# Tuning an antibody Fv against a plant glutaredoxin

The starting design was an antibody Fv sitting against a glutaredoxin domain-containing protein from flowering plants (Mesangiospermae).

Target: MALVTALVNERPVVIFSKSSCCMCYTIRTLISSFGANPTVYEVDEHPQGKQIEKELKGLGCKPSVPAVFIGEELIGGANEIMSLHLKGQLVPLLLNANAIWL

Starting Fv: VH: EVQLVQSGAEVKKPGESLKISCKGSGYTFTDSSIGWVRQMPGKGLEWMGIINIEYSKIRYSPSFQGQVTISADKSITTAYLQWSSLKASDTAMYYCARARLIDGRIAVDLWGQGTLVTVSS VL: DIVMTQTPLSSPVTLGQPASISCRSSQSLEDSQGNKLLSWLQQRPGQPPRLLIYEGSTRFSGVPDRFSGSGAGTDFTLKISRVEAEDVGVYYCMQLYEAPFTFGGGTKVEIK

Backbone model:
């Protein structure tokens, strides 16, 4: 089982991040602003961070962070999340994943 | 004035259907969600479920799933709670309440006056 | 489901004296941003609930400053610094951390 799959299991929103990443903070803050409670893994501080980053790159994440999973599905990085937000589709996605109630 | 106004008290018999209403006024109805809360006589509060008004997304508490139907009509700024077949154990006060984000934090900040439902033979 | 336990069940107090109500949750109510997803409600006799405190300690608009909320993690407290006659009623904590939202069993505040 891939490590990333185990880390996203049974969690409505998971964000893979790095502690110095400004865009990661922006995406985390945006998603949290809708009332979501994302699980955030700081891959630069995680004991298995190198393996996580390798798996994210293998899933097509370039750059490897931010990488956002909603309902256990890879949604993408910052561009994908911002695109969904601008189209008015991010909140419905969070609602359908039971990540928010509002 | 910002308020939620509920339909009046109901006296029903077991097996009858019922639909009670909650009308929001004085605010943009689609900017928030409406939850329903049961208070059985002499008891505490129980969350029944919630509807996101803008997207019509409904989520029930597990113990109420399949027992009631939550809905809304945006055109008249009204949410509903309904039973297809009432039981005596449904005798309770039912509140609607507005849930929204205040500065990014969830709050249930506005409550209807309650609808007393009495179900007896 | 998150279990919310309130103590005491009843709190008879002398007018002008403080009251303190405890709420304990079966798991932490703090999200990854540090928000405390715990609210306090007041239900006066014959009335619907009304919001007093949200976010653990933030007083809702129009609520007198004699009401204060504190706590973190699994342990939260509502304090009334000087109980007035209008404060009689039942107080509930409510978690908004995850669905289904759940309430404490209530604490009845009454004048002795």
């Amino acid at each position: 089982m891939a490590l990333v799959t185990a880390l996203v299991n049974e969690r409505p929103v998971v964000i893979f991040s790095k502690s110095s990443c400004c865009m990661c903070y922006t995406i985390r803050t945006l998603i949290s602003s809708f009332g979501a409670n994302p699980t955030v893994y700081e891959v630069d501080e995680h004991p298995q961070g190198k393996q996580i980053e390798k798996e994210l790159k293998g899933l097509g994440c370039k750059p490897s962070v931010p990488a956002v999973f909603i309902g256990e599905e890879l949604i993408g990085g910052a561009n994908e999340i911002m695109s969904l937000h601008l189209k008015g589709q991010l909140v419905p996605l969070l609602l359908n994943a039971n990540a928010i109630w509002l | 004035e910002v308020q939620l106004v509920q339909s009046g008290a109901e006296v029903k018999k077991p097996g009858e259907s019922l639909k009670i209403s909650c009308k929001g006024s004085g605010y943009t109805f689609t900017d928030s969600s409406i939850g329903w809360v049961r208070q059985m006589p002499g008891k505490g509060l129980e969350w029944m479920g919630i509807i996101n008004i803008e997207y019509s997304k409904i989520r029930y508490s597990p113990s109420f799933q399949g027992q009631v139907t939550i809905s809304a009509d945006k055109s008249i700024t009204t949410a509903y709670l309904q039973w297809s077949s009432l039981k005596a154990s449904d005798t309770a006060m039912y509140y609607c309440a507005r849930a929204r984000l205040i500065d990014g934090r969830i709050a249930v900040d506005l409550w209807g006056q309650g609808t007393l439902v009495t179900v007896s033979s | 489901d998150i279990v919310m336990t309130q103590t005491p069940l009843s709190s008879p107090v002398t007018l002008g004296q403080p009251a303190s109500i405890s709420c304990r949750s079966s798991q932490s109510l703090e999200d990854s941003q540090g928000n405390k997803l715990l609210s306090w409600l007041q239900q006066r006799p014959g009335q619907p609930p009304r919001l007093l405190i949200y976010e653990g300690s933030t007083r809702f608009s129009g609520v007198p400053d004699r009401f204060s909320g504190s706590g973190a993690g699994t342990d939260f407290t509502l304090k009334i610094s000087r109980v007035e006659a209008e404060d009689v009623g039942v107080y509930y904590c409510m978690q908004l951390y995850e669905a289904p939202f759940t309430f404490g069993g209530g604490t009845k505040v009454e004048i002795k």

H: and L: mark the binder's heavy and light chains, and unprefixed residues are the target's. Numbering is sequential along each chain.

The target's last residues lay between the chains: W101 against H:I50, H:R59, L:A99 and L:F101, and L102 against H:S33, H:N52, H:L101 and H:I106. CDR-H2 also covered the helix carrying L95, while CDR-L1 met a polar patch around R28 and N37. All structures and outcomes here came from comparing computed predictions, and nothing was measured.

## 1. L:F101->Y

L:F101, in CDR-L3, rested against W101. With tyrosine there, the complex was predicted to be less stable. The variant had no reliable pose, so I can only infer that the added hydroxyl suited this nonpolar contact poorly.

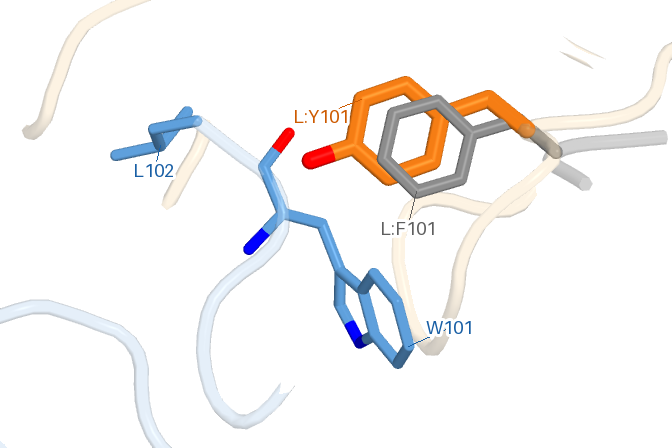
L:F101->Y near W101 and L102, with the old side chain gray, the new one orange and target residues blue. The close-ups each come from a single predicted structure, whose polar contacts are dashed; a bond that most other predictions lack is treated as absent in the text.

## 2. H:N52->I

H:N52, in CDR-H2, touched L95 and L102 and hydrogen-bonded to the L102 backbone. The isoleucine variant's modelled grip was looser than the start's. Isoleucine touched L95, W101 and L102 but lacked the bond, and H:Y55 slipped off P92. A branched, greasy side chain probably fitted this spot less well.

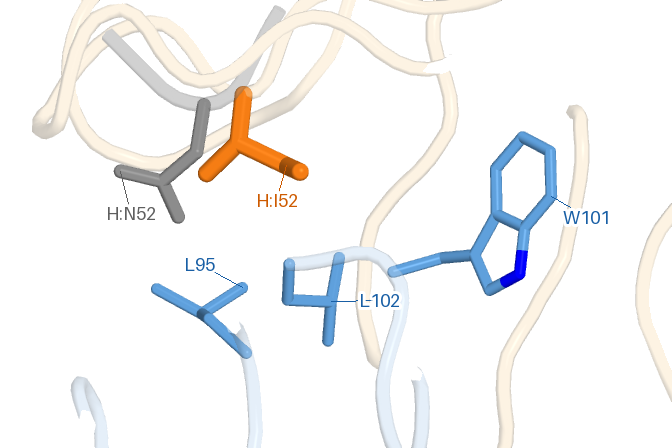
H:N52->I beside L95, W101 and L102.

## 3. H:R59->K

H:R59, in CDR-H2, hydrogen-bonded to N98 and leaned on W101. Honestly, the lysine mutant looked like a wash in the prediction, so arginine stayed. Lysine kept the charge and the W101 contact but let go of N98, suggesting that bond contributed little.

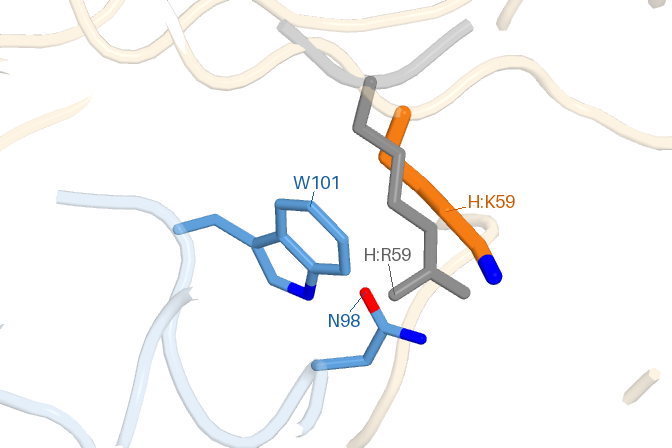
H:R59->K with N98 and W101.

## 4. L:F101->L

This mutation replaced the ring that lay against W101 with an aliphatic side chain. With leucine, the complex was predicted to be far more stable, and this became the best design so far.

Leucine still touched W101, and the L:L96 backbone gained a hydrogen bond to that tryptophan, while H:R59 lost contact with it. The smaller hydrophobe likely let W101 settle closer to CDR-L3.

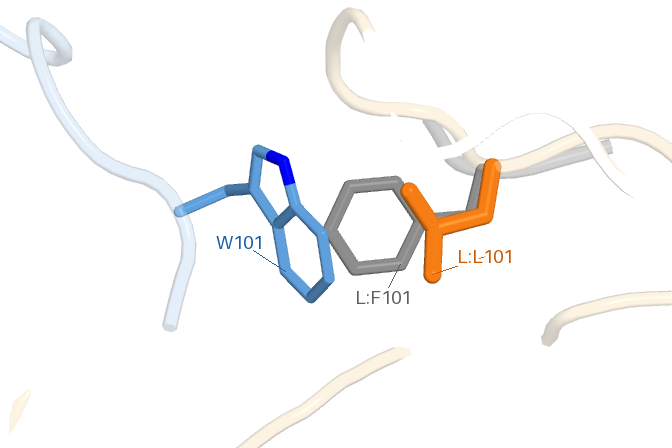
L:F101->L next to W101.

## 5. H:Y55->L

H:Y55, in CDR-H2, lay across V91, P92 and L95 on the helix. The leucine variant's computed hold was looser than that of the best design so far. Leucine kept P92 and L95 but missed V91, apparently covering less of the helix than the broad ring.

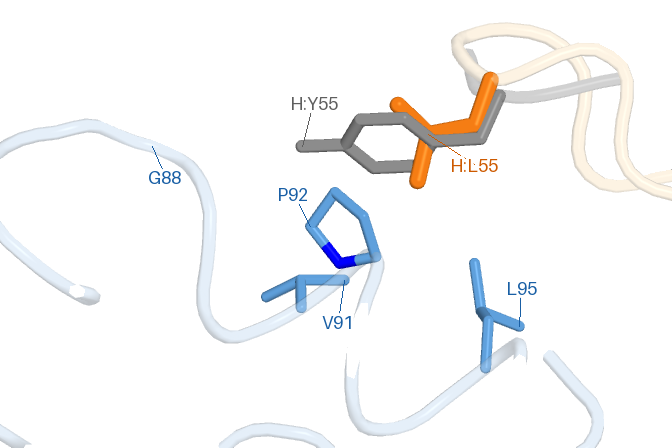
H:Y55->L by G88, V91, P92 and L95.

## 6. H:N52->Y

Here a large ring replaced the asparagine that touched L95 and bonded to L102. The mutant looked like a big step backward in the model. Tyrosine kept those contacts, backbone bond included, but L:A99 lost W101. Its bulk may have disturbed how the target's tail sat.

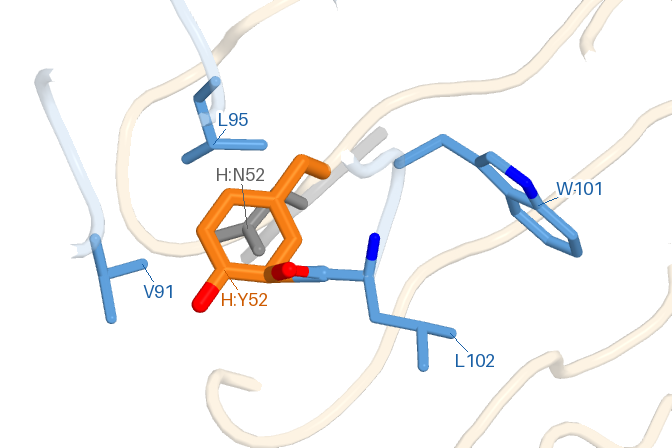
H:N52->Y among V91, L95, W101 and L102.

## 7. H:I106->M

H:I106, in CDR-H3, touched W101 and L102 in the best design so far. Given methionine, the complex was expected to be about as stable as before, and isoleucine stayed. Methionine made the same contacts, so either hydrophobic shape seemed adequate.

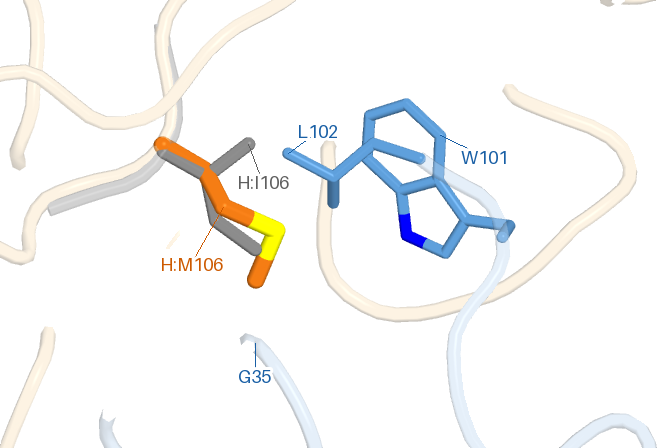
H:I106->M with G35, W101 and L102.

## 8. H:A99->S

H:A99, in CDR-H3, only grazed W101 and L102. The serine variant's predicted grip was neither tighter nor looser, and it was not kept. Serine rested against W101, but one added hydroxyl presumably offered that ring little.

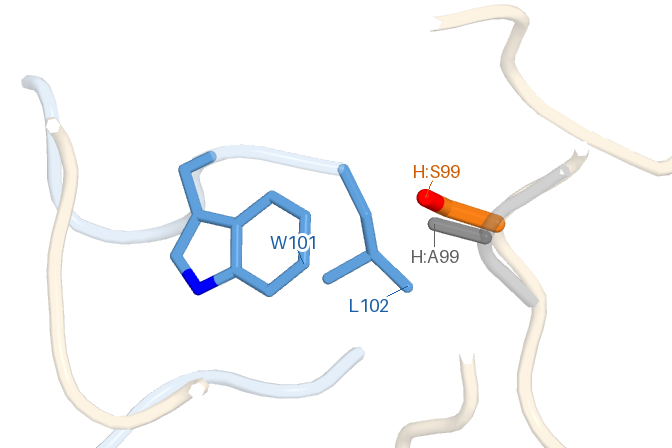
H:A99->S near W101 and L102.

## 9. H:Y55->M, H:K57->S, L:L96->H and L:E98->F

In CDR-H2, H:Y55 covered the helix and H:K57 touched L95. In CDR-L3, L:L96 touched and bonded to W101, which L:E98 just brushed. Frankly, the computed result looked like a major setback. No trustworthy pose emerged, so no single mutation could be blamed, though altering the helix and tryptophan contacts together may have been too much.

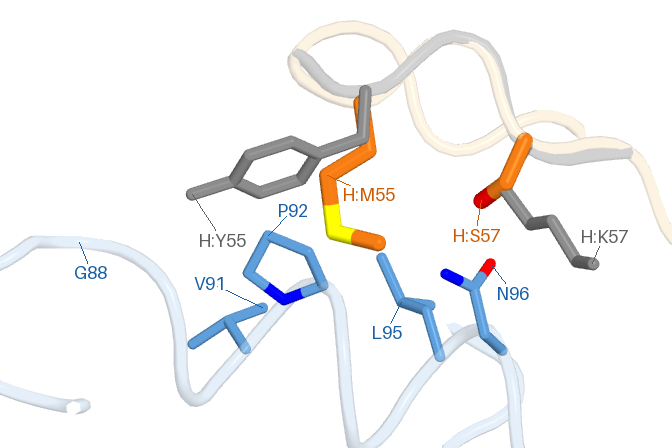
H:Y55->M and H:K57->S, laid onto the earlier design's pose, near V91, P92, L95 and N96.

## 10. H:S33->K

H:S33, in CDR-H1, sat against L102. Once the binder acquired lysine there, the complex was predicted to be far less stable. The model could not place this variant with confidence, and my guess is that a long, charged chain had no room beside L102.

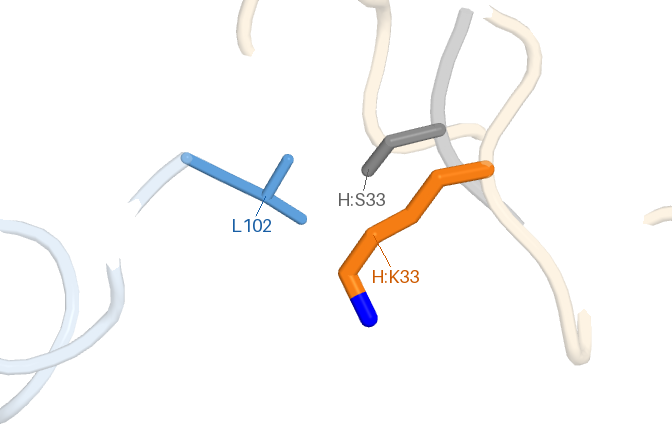
H:S33->K beside L102.

## 11. H:K57->H, L:S32->D, L:Q33->V and L:Y97->F

H:K57 touched L95, and the others made hydrogen bonds: L:S32 to R28, N37 and the P38 backbone, L:Q33 to R28, and L:Y97 to N37. This variant's modelled grip was looser.

H:H57 kept L95 and bonded to N96, and H:R59 bonded to N98. However, L:D32 and L:F97 only skimmed the target, and L:V33 made no lasting contact. Losing the light chain's polar network probably outweighed the gains.

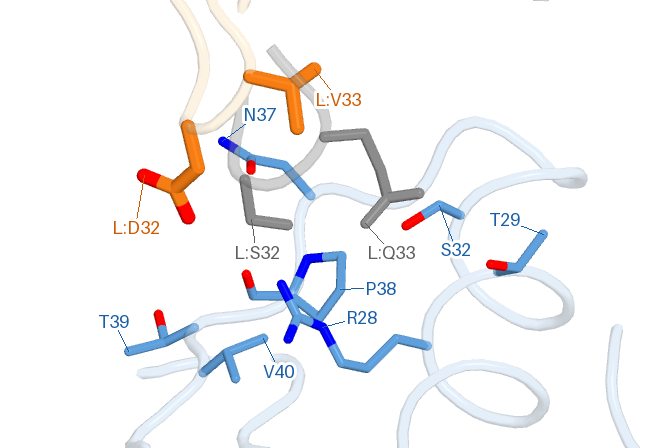
L:S32->D and L:Q33->V around R28, S32, N37 and P38.

## 12. H:K57->H, L:D31->N, L:Q33->E and L:T58->N

H:K57 touched L95, L:D31 touched N37, and L:Q33 bonded to R28 while resting on S32. L:T58, in CDR-L2, had no consistent contact. This mutant looked like an improvement in the prediction and became the best design so far.

L:E33 formed a salt bridge with R28, L:N31 hydrogen-bonded to N37, and H:H57 bonded to the L95 backbone. L:N58 stayed uninvolved. The L:Y97 backbone gained a bond to N37, while L:S32 lost its bonds. Pairing a negative charge with R28 plausibly helped, but no variant isolated that mutation.

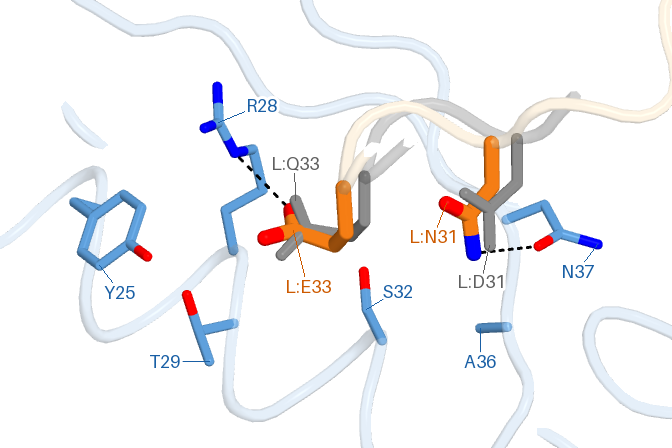
L:Q33->E and L:D31->N with R28, S32, A36 and N37.

## 13. H:Y55->I, L:L37->Y, L:L96->I and L:Y97->W

H:Y55 spanned the helix, L:L37 in CDR-L1 hardly reached N37, and the backbones of L:L96 and L:Y97 bonded to W101 and N37, respectively. With these mutations, the complex was computed to be less stable.

L:Y37 bonded to N37, L:I96 preserved the W101 contacts, and the hydrogen bonds of CDR-H2 rearranged. But H:I55 missed V91, L:W97 lost its backbone bond, and H:N52 no longer nestled against L102. The V91 loss echoed variant 5, though the blame could not be divided.

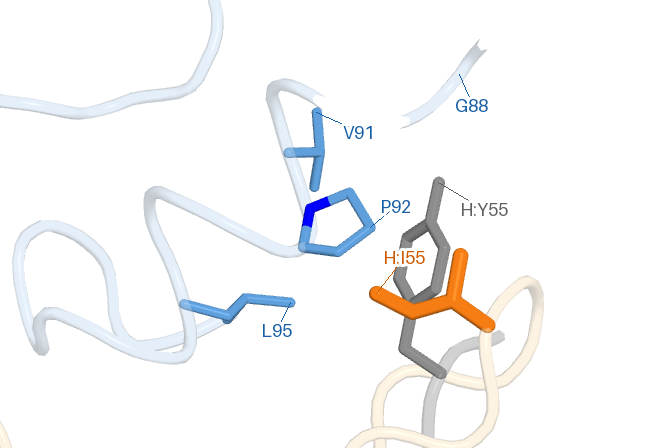
H:Y55->I by G88, V91, P92 and L95.

## 14. H:N52->V

H:N52 still touched L95 and L102 and bonded to the latter's backbone. The valine variant's predicted hold was looser. Valine kept both contacts without the bond. Since tyrosine had kept that bond and still fared badly, asparagine's advantage probably combined compact shape with polarity.

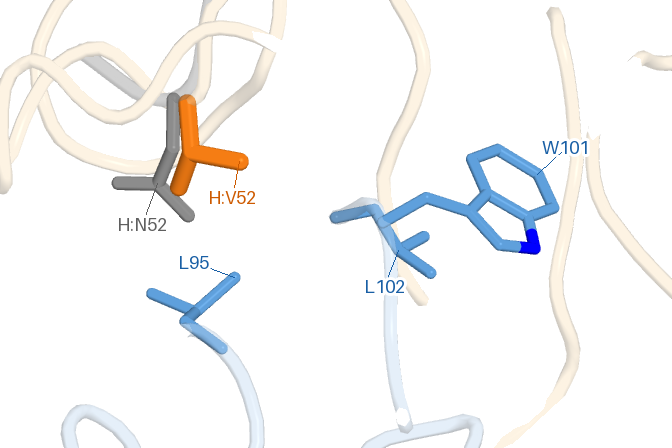
H:N52->V beside L95, W101 and L102.

## 15. L:L37->R

L:L37 had only a glancing contact with N37. Honestly, the arginine mutant looked like a step forward in the model, and it became the best design so far.

Arginine hydrogen-bonded to N37 and the backbones of S32 and A36, and lay against G35. L:N31 gained bonds to S32 and A36, and H:R59 to N98, although H:N52 lost L102 and L:A99 lost W101. A long side chain tipped with hydrogen-bond donors likely suited this loop's carbonyls, to which leucine could offer nothing.

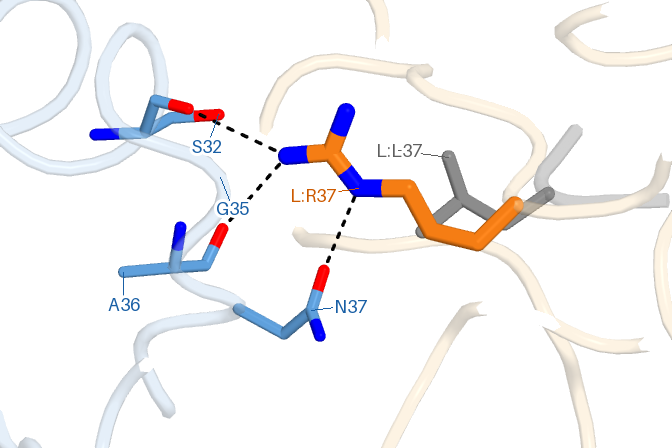
L:L37->R with S32, G35, A36 and N37.

## 16. H:S33->M

This mutation lengthened the small residue that touched L102. With methionine, the complex was expected to be less stable, so serine stayed. Methionine touched L102, and H:N52 regained that residue but left L95. H:H57 lost its bond to L95, and H:I106 lost G35. As with lysine, extra length seemed to crowd the site.

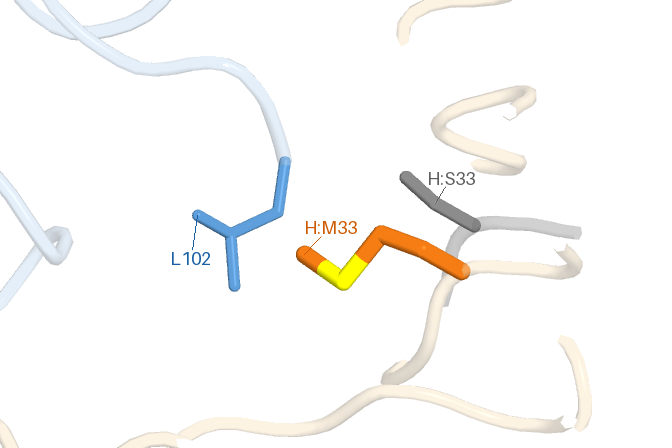
H:S33->M next to L102.

## The final design and what the target wants

Variant 15 was the best overall, carrying H:K57->H, L:D31->N, L:Q33->E, L:L37->R, L:T58->N and L:F101->L. It was predicted to bind far better than the start, with a confidently modelled interface.

Final Fv: VH: EVQLVQSGAEVKKPGESLKISCKGSGYTFTDSSIGWVRQMPGKGLEWMGIINIEYSHIRYSPSFQGQVTISADKSITTAYLQWSSLKASDTAMYYCARARLIDGRIAVDLWGQGTLVTVSS VL: DIVMTQTPLSSPVTLGQPASISCRSSQSLENSEGNKRLSWLQQRPGQPPRLLIYEGSNRFSGVPDRFSGSGAGTDFTLKISRVEAEDVGVYYCMQLYEAPLTFGGGTKVEIK

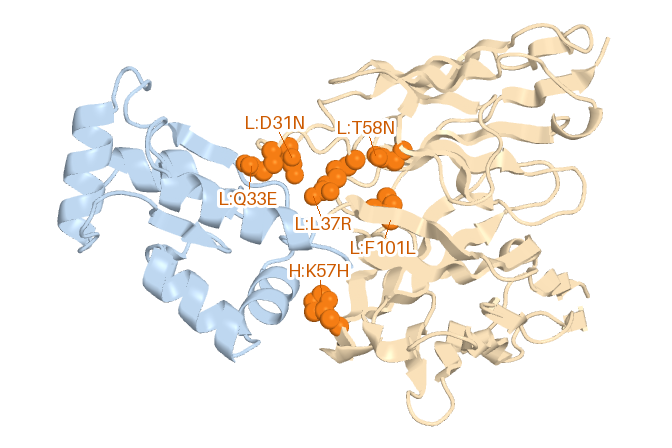
The whole final complex, with the target pale blue, the binder pale orange and side chains that differ from the start as orange spheres.

The predictions favored a hydrophobic cradle for W101 and L102, with leucine at L:101, isoleucine or methionine at H:106, and the L:96 backbone bonding to the tryptophan. Along the helix, they favored a broad tyrosine at H:55 spanning V91, P92 and L95.

From R28 to N37, they favored polar partners: arginine at L:37 for the target's backbone and, as part of a combined change, glutamate at L:33 facing R28 and asparagine at L:31 facing N37.

They argued against aromatic rings at L:101, long side chains at H:33, greasy or bulky replacements for H:N52, trading away the H:Y55 ring, and stripping hydrogen-bonding groups from the light chain's contact patch.